# Substitutions in a nanobody against a zinc ribbon domain-containing protein

The starting design is a 125-residue nanobody with no well-defined predicted position on its target, a zinc ribbon domain-containing protein. All structures and binding effects described here are computed, and none is measured.

Target sequence: MAEYIERDALRQAVLESQHDNSHPRGWAHIAHDCEHAHFVAMIARFPAADVAPVVHGCFEPCFDENGNWRQGFAKCSNCGKEYYAQVINHFGYCPNCGAKMDGGADNA

Starting nanobody: QVQLVESGGGSVQAGGSLRLSCAASGSSSRIIHAGWFRQAPGKEREGVAALTVSTGKPYYANSVKGRFTVSLDNAKNTVYLQMNSLKPEDTALYYCAADAGYDDYYYYHDYGNYWGQGTQVTVSA

Predicted complex (target, then binder):
Amino acid sequence: MAEYIERDALRQAVLESQHDNSHPRGWAHIAHDCEHAHFVAMIARFPAADVAPVVHGCFEPCFDENGNWRQGFAKCSNCGKEYYAQVINHFGYCPNCGAKMDGGADNA
Amino acid sequence: QVQLVESGGGSVQAGGSLRLSCAASGSSSRIIHAGWFRQAPGKEREGVAALTVSTGKPYYANSVKGRFTVSLDNAKNTVYLQMNSLKPEDTALYYCAADAGYDDYYYYHDYGNYWGQGTQVTVSA
């Protein structure tokens, strides 16, 4: 299975690995800085995959204006689309917004 | 088919507490939302508390928020309503309710909204 990383997070990690500048620079230090700049440029121009982060959600009960439970309906926690509660146990993803219906935990 | 059996009703003084229980049997693994309704004489039935079974997340009507707690014991297939700081206006017949889903095998069976027989809660001034 293919794995993906966030480009900006990787770029920032590379930048944060730069040398301590508290000492005079030598040729080895200059070579490391050039290599960091090369890696940052390579990361920046690397082709992106056509993917998006997974949005997570759950089906919540629906309520009236007084907060009273409206039995028989369920709504997506991400987009608010309402469905009959009886059918949503077949939905691994919200049909309207594509959120993964795994309880709303943000683990990604 | 889901069957719901309530218990725990009774009479208490204002400020008191009661705990209602609702045992679910039958095809309870298909329950999606469960909770409690109440109906006082001459008033419309209102859904005072609900939870999403898969996450356990509770929800409350404004009239009971902070005083009532709904919870689930999956091992016993039992939904509870802990009622604290009870007021005379909480006097009502309390019903356990559940929304059950269906699968393709039972597509033609009656699915949906299940109710218990109700348990009376009376709060005296």
């Amino acid at each position: 299975m293919a794995e993906y990383i966030e480009r900006d997070a990787l770029r920032q990690a590379v930048l944060e690995s730069q040398h301590d500048n508290s000492h005079p620079r030598g040729w080895a230090h200059i070579a490391h800085d050039c290599e960091h700049a090369h890696f940052v440029a390579m990361i920046a121009r690397f082709p992106a995959a056509d993917v998006a982060p997974v949005v997570h959600g759950c089906f919540e009960p629906c309520f009236d204006e007084n907060g009273n439970w409206r039995q028989g309906f369920a709504k997506c926690s991400n987009c608010g689309k309402e469905y009959y509660a009886q059918v949503i146990n077949h939905f691994g993803y919200c049909p309207n917004c594509g959120a993964k219906m795994d309880g709303g935990a943000d683990n990604a | 088919q889901v069957q719901l059996v309530e218990s725990g009703g009774g009479s208490v003084q204002a400020g008191g507490s009661l705990r209602l229980s609702c045992a679910a049997s039958g095809s309870s693994s298909r329950i999606i939302h469960a909770g409690w309704f109440r109906q006082a004489p001459g008033k419309e039935r209102e859904g005072v508390a609900a939870l999403t079974v898969s996450t356990g997340k509770p929800y409350y009507a404004n009239s009971v928020k902070g005083r009532f707690t709904v919870s689930l014991d999956n091992a016993k297939n039992t939904v509870y309503l802990q009622m604290n700081s009870l007021k005379p206006e909480d006097t009502a017949l309390y019903y356990c309710a559940a929304d059950a889903g269906y699968d393709d095998y039972y597509y033609y069976h009656d699915y949906g909204n299940y109710w218990g027989q109700g348990t009376q809660v009376t709060v005296s001034a």

Residues are numbered sequentially along each chain, without an antibody numbering scheme. Each variant is built on and compared with the current lead, the best design up to that point.

## A97Y and Y114H

What happens when the binder's CDR3 trades a small alanine for tyrosine at 97, and tyrosine for histidine at 114?

The pair is predicted to weaken binding. Neither design settles reliably on the target, so contacts cannot explain the difference. The starting design remains the current lead.

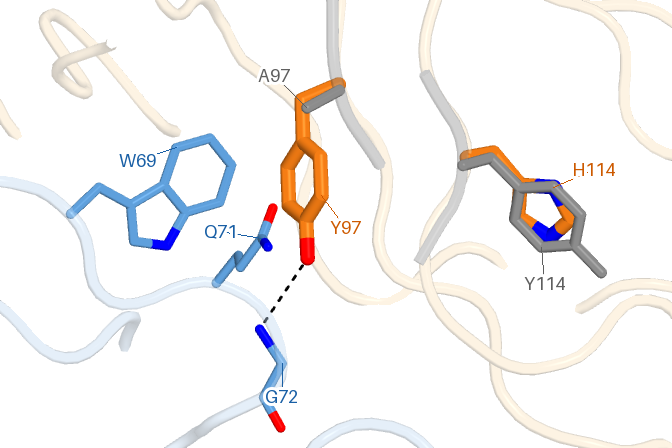
A97Y and Y114H are shown with old side chains in gray, new ones in orange and target W69, Q71 and G72 in blue. Here and below, any dashes link polar atoms that lie close in one sampled model; a bond that most other predictions lack is treated as absent in the text.

## H33T, D99T and G101H

How does the binder fare with threonine replacing both a CDR1 histidine and a CDR3 aspartate, and histidine replacing a CDR3 glycine?

Predicted binding weakens, and all three are dropped. They remove a ring, a negative charge and some backbone freedom, but with the placement still uncertain, no cause can be singled out.

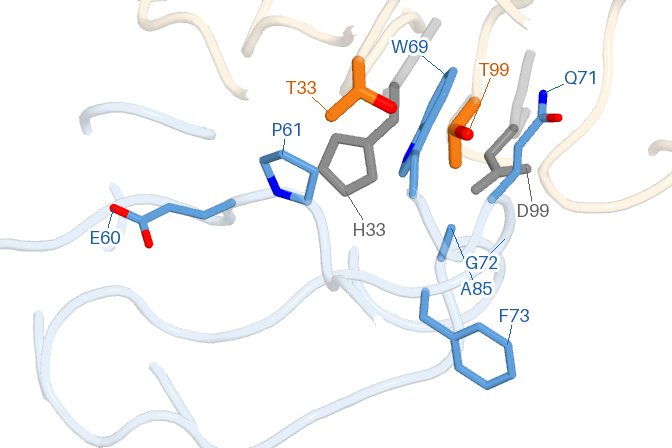
H33T and D99T are shown with target E60, P61, W69, Q71 and A85.

## Y102N

What if the aromatic Y102 in the binder's CDR3 becomes a smaller, polar asparagine?

This substitution is predicted to weaken binding, so tyrosine stays. The ring may offer useful surface or support the loop, though there are no dependable contacts to confirm either idea.

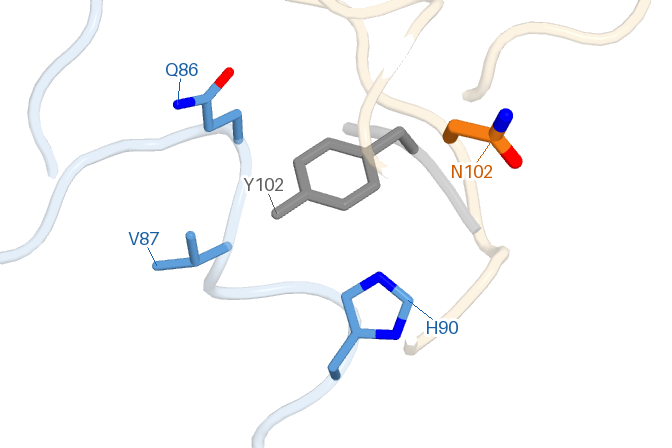
Y102N is shown with target Q86, V87 and H90.

## Y59W, Y111F and Y114R

What comes of replacing three binder tyrosines, with tryptophan at 59 in CDR2 and with phenylalanine at 111 and arginine at 114 in CDR3?

Binding is again expected to weaken. The nanobody still lacks a clear position, leaving the result unexplained, and the starting design is kept.

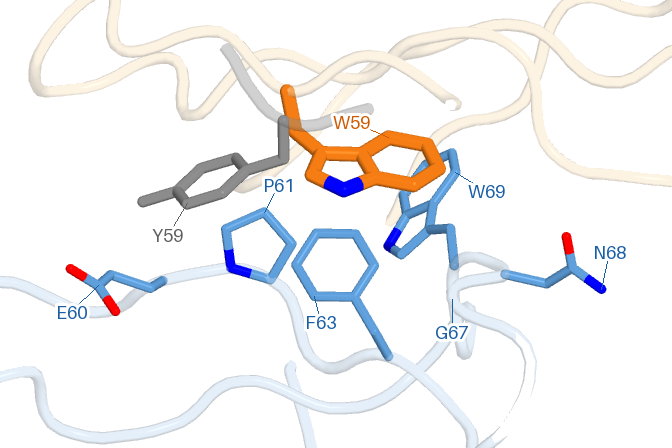
Y59W is shown with target P61, F63, N68 and W69.

## G101A and Y114Q

What changes when the binder's CDR3 gains a methyl group at 101 and swaps tyrosine for glutamine at 114?

Together these are predicted to strengthen binding, and the variant becomes the current lead. The nanobody now has a defined position. Its A101 rests against target Q86 and N89, in a helix, and hydrogen-bonds through its backbone to N89, while its Q114 only grazes target Q71.

Alanine allows fewer backbone shapes than glycine, so it may steady the loop against the helix. Neither substitution is tried alone, however, so the credit cannot be divided.

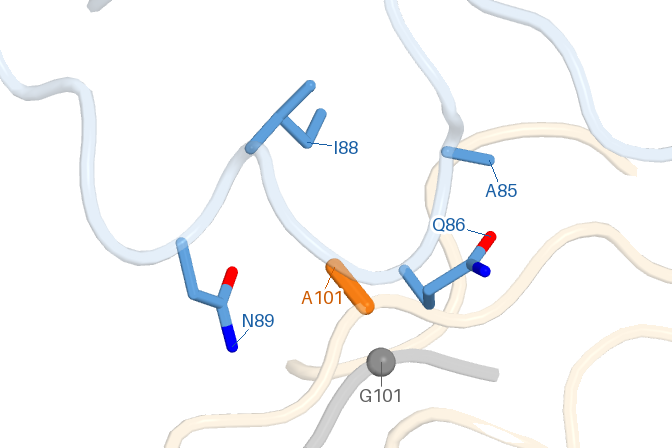
G101A is shown with target A85, Q86, I88 and N89.

## A97V

Binder A97, at the base of CDR3, lies against target W69. What does a branched valine do there?

It is predicted to weaken binding, and the nanobody loses its defined position. The extra bulk may fit poorly beside the tryptophan in this version of the interface. The current lead keeps alanine.

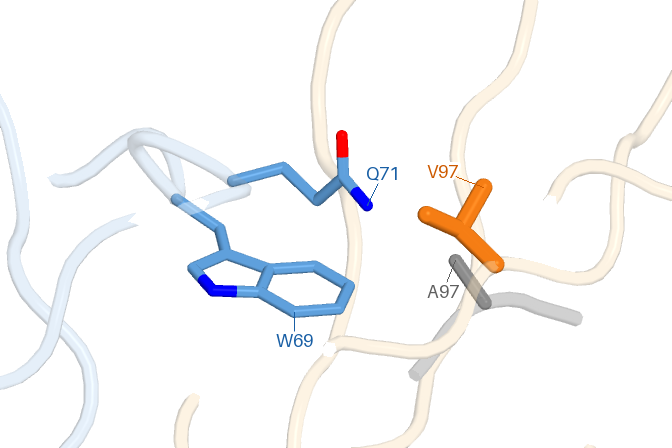
A97V is shown with target W69 and Q71.

## H33F

In CDR1, binder H33 hydrogen-bonds to the backbone of target F59 and touches target E60, P61 and A74. How does phenylalanine compare?

Predicted binding strengthens greatly, and H33F joins the current lead. F33 gives up the hydrogen bond but lies against all four target residues, F59 included.

Because this is a lone substitution, the gain belongs to it. Proline, alanine and phenylalanine make this target patch largely nonpolar, so a hydrophobic ring probably suits it better than histidine, whose nitrogens are costly to shield from water.

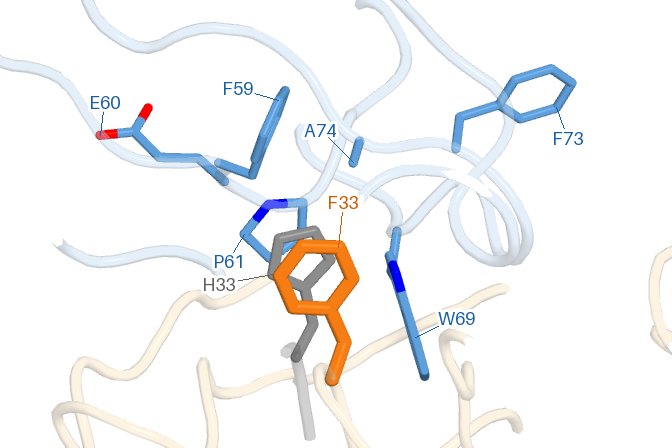
H33F is shown with target F59, E60, P61 and A74.

## A97V, G112S and N113D

Binder A97 still touches target W69, while G112 and N113, later in CDR3, make no lasting target contact. What follows when they become valine, serine and aspartate, respectively?

The combination is predicted to strengthen binding, and all three are carried forward. V97 reaches target Q71 as well as W69, whereas S112 and D113 still lack steady contacts. Two hydrogen bonds appear elsewhere, from binder D99 to target Q71 and from the backbone of binder H109 to target Q86.

Since A97V alone is unfavorable in the earlier design, context seems to matter. Binder F33 or a reshaped CDR3 may accommodate the valine, or the other two substitutions may supply the gain themselves.

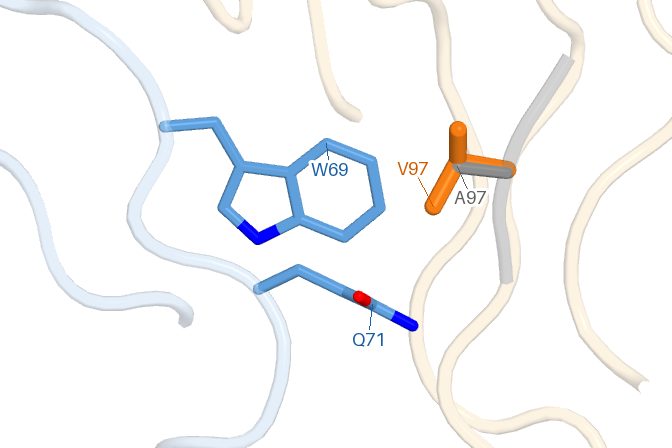
A97V is drawn alongside target W69 and Q71.

## A50G, D104K and Y105E

Binder A50 in CDR2 contacts target W69; in CDR3, D104 brushes target H90 and Y105 leans on it. What is the effect of glycine, lysine and glutamate in their respective places?

They are predicted to weaken binding sharply, leaving no reliable placement, and are discarded. Losing a methyl group beside the target tryptophan and a ring beside the histidine could loosen two parts of the interface at once. The rearranged charges may also contribute.

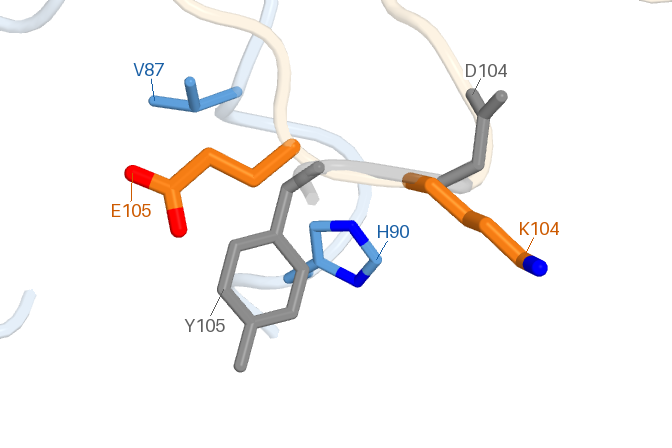
Y105E and D104K are shown with target V87 and H90.

## Y102D and Y105D

Binder Y102 lies against target Q86, their backbones joined by a hydrogen bond, and binder Y105 rests on target H90. What if both CDR3 tyrosines become aspartate?

Modelled binding weakens, so the current lead stands. D105 makes a backbone hydrogen bond to target H90, but D102 only skims target Q86, N89 and H90. Binder I32 also loses contact with target A85, and binder A98 and W115 lose their hydrogen bonds to target Q71. Short, charged side chains probably cannot replace the broad surface that the rings offer the helix.

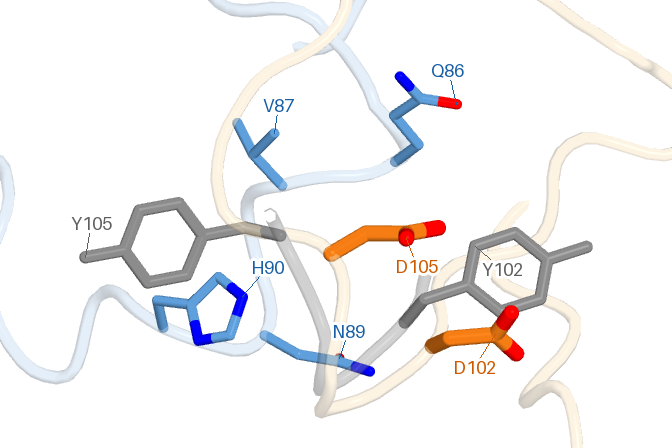
Y102D and Y105D are shown with target Q86, V87, N89 and H90.

## F33Y and Y105K

Binder F33 sits against target F59, E60, P61 and A74, and binder Y105 against target H90. How does the design respond to an added hydroxyl at 33 and lysine at 105?

A large weakening of binding is predicted, and neither is kept. Y33 hydrogen-bonds to the backbones of target F59 and E60 and still touches E60, P61 and A74, while K105 hardly reaches target H90. The nanobody shifts, and its A98 and W115 lose their hydrogen bonds to target Q71.

Satisfying the hydroxyl may pull the binder out of register, although losing the ring at 105 could matter too. New hydrogen bonds need not improve an interface.

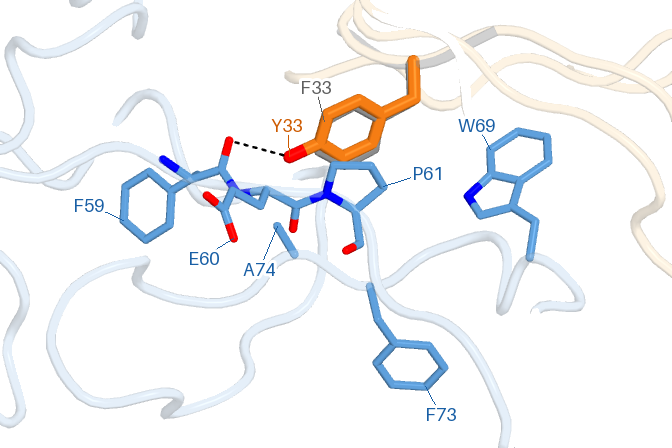
F33Y is shown with target F59, E60, P61 and A74.

## A50L, Y102G and Y105A

Binder A50, Y102 and Y105 contact target W69, Q86 and H90, respectively. What results when the first grows to leucine and the tyrosines shrink to glycine and alanine?

This variant is predicted to weaken binding greatly and is set aside. L50 touches target P61, F63 and W69, but G102 and A105 make only faint contact around the helix.

Elsewhere, binder R30 gains a hydrogen bond to target N89, and binder F33 and T55 meet target W69 and C58, respectively. In exchange, binder I32 parts from target A85, binder F37 parts from target Q71, and the backbone hydrogen bond between binder G47 and target W69 breaks. Leucine may wedge the surfaces apart while the trimmed CDR3 loses its hold.

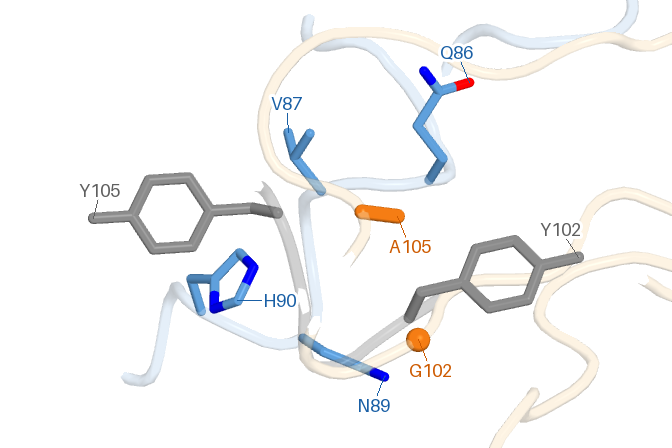
Y102G and Y105A are shown with target Q86, V87, N89 and H90.

## G35V, A101W and Y102S

Binder G35 in CDR1 grazes target W69, while binder A101 and Y102 touch target Q86 and form backbone hydrogen bonds with the helix. What do valine, tryptophan and serine do in these three places?

Computed binding becomes much weaker, with no dependable placement, and the current lead is unchanged. Valine and tryptophan may crowd spots where small residues allow a close approach, and serine removes the ring at 102. Any of these could be responsible.

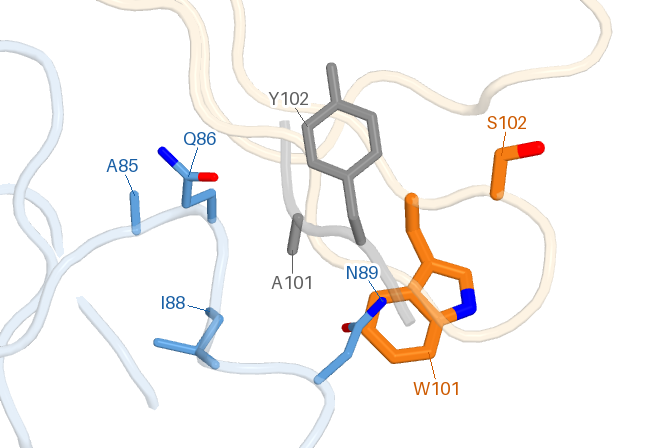
A101W and Y102S, overlaid on the current lead's pose, are shown with target A85, Q86, I88 and N89.

## Y59L, V97L and Y105F

Binder Y59 rests on target P61 and F63, binder V97 on target W69 and Q71, and binder Y105 on target H90. How do two leucines and a phenylalanine serve instead?

They are predicted to weaken binding severely and are not retained. The nanobody's position becomes uncertain. Leucine lacks the flat face that tyrosine offers proline and phenylalanine, and it may be too long at 97. The effect of removing the hydroxyl at 105 cannot be separated from these.

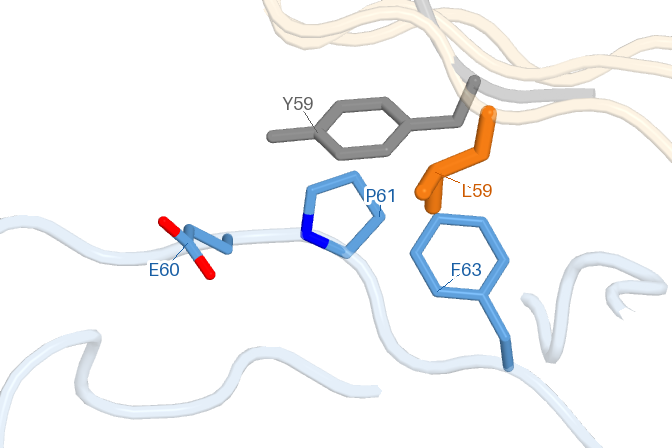
Y59L, overlaid on the current lead's pose, is shown with target E60, P61 and F63.

## F33L and G35R

In CDR1, binder F33 covers the patch around target P61, and binder G35 lightly meets target W69. What happens with leucine at 33 and arginine at 35?

Binding is expected to weaken greatly, and the variant, which finds no settled position, is dropped. A long, charged arginine may have no room where glycine sits, and leucine may cover the patch less well than a ring.

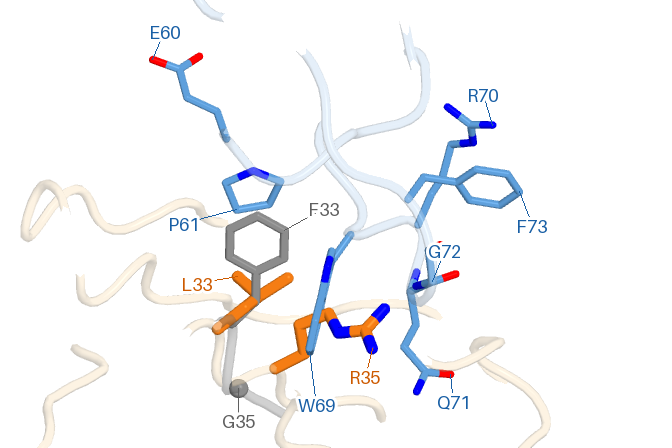
F33L and G35R, overlaid on the current lead's pose, are shown with target E60, P61, W69 and Q71.

## Y108F

Binder Y108 in CDR3 makes only glancing contact with target Q86. What does removing its hydroxyl do?

Predicted binding is essentially unchanged, so the current lead keeps tyrosine. F108 settles against target Y84 and Q86, but the added contact brings no clear advantage. The hydroxyl appears to matter little here.

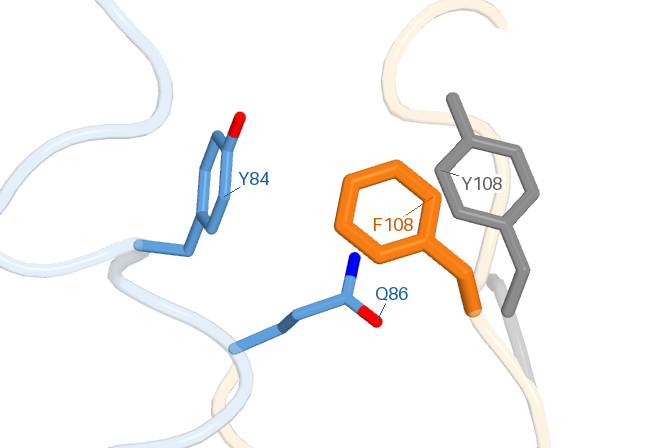
Y108F is shown with target Y84 and Q86.

## The design with H33F, A97V, G101A, G112S, N113D and Y114Q

The best design overall carries these six substitutions and is predicted to bind far more strongly than the starting nanobody, with a well-defined interface.

Final nanobody: QVQLVESGGGSVQAGGSLRLSCAASGSSSRIIFAGWFRQAPGKEREGVAALTVSTGKPYYANSVKGRFTVSLDNAKNTVYLQMNSLKPEDTALYYCVADAAYDDYYYYHDYSDQWGQGTQVTVSA

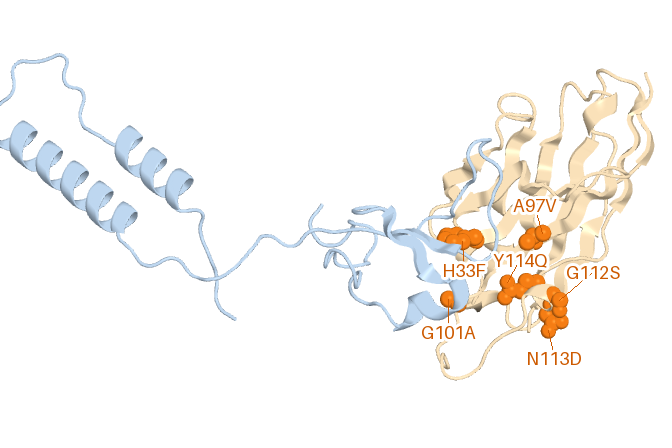
The final complex shows the target in pale blue and the binder in pale orange, with side chains that differ from the start as orange spheres.

## What does this target want from a binder?

The predictions favor aromatic rings around target P61. Phenylalanine at binder position 33 has the clearest support, and binder Y59 covers target P61 and F63.

Around target W69, they favor compact binder residues: G35, A50 and, in the final context, V97. The binder's framework helps here, with F37 against target W69 and Q71, and G47 and N62 hydrogen-bonding to the backbones of target W69 and N66. Target Q71 is a polar anchor, bonded to binder D99, W115 and the backbone of A98.

Along the target helix, the favored CDR3 has a small A101, tyrosines at 102 and 105 against target Q86 and H90, and D103 hydrogen-bonding to target N89 and H90.

The predictions argue against replacing those tyrosines with small or charged residues, adding bulk at binder 35 or 101 beyond the final residues, resizing A50, or exchanging F33 for tyrosine or leucine. Most of these cautions come from combined substitutions, so they are less certain for any single position.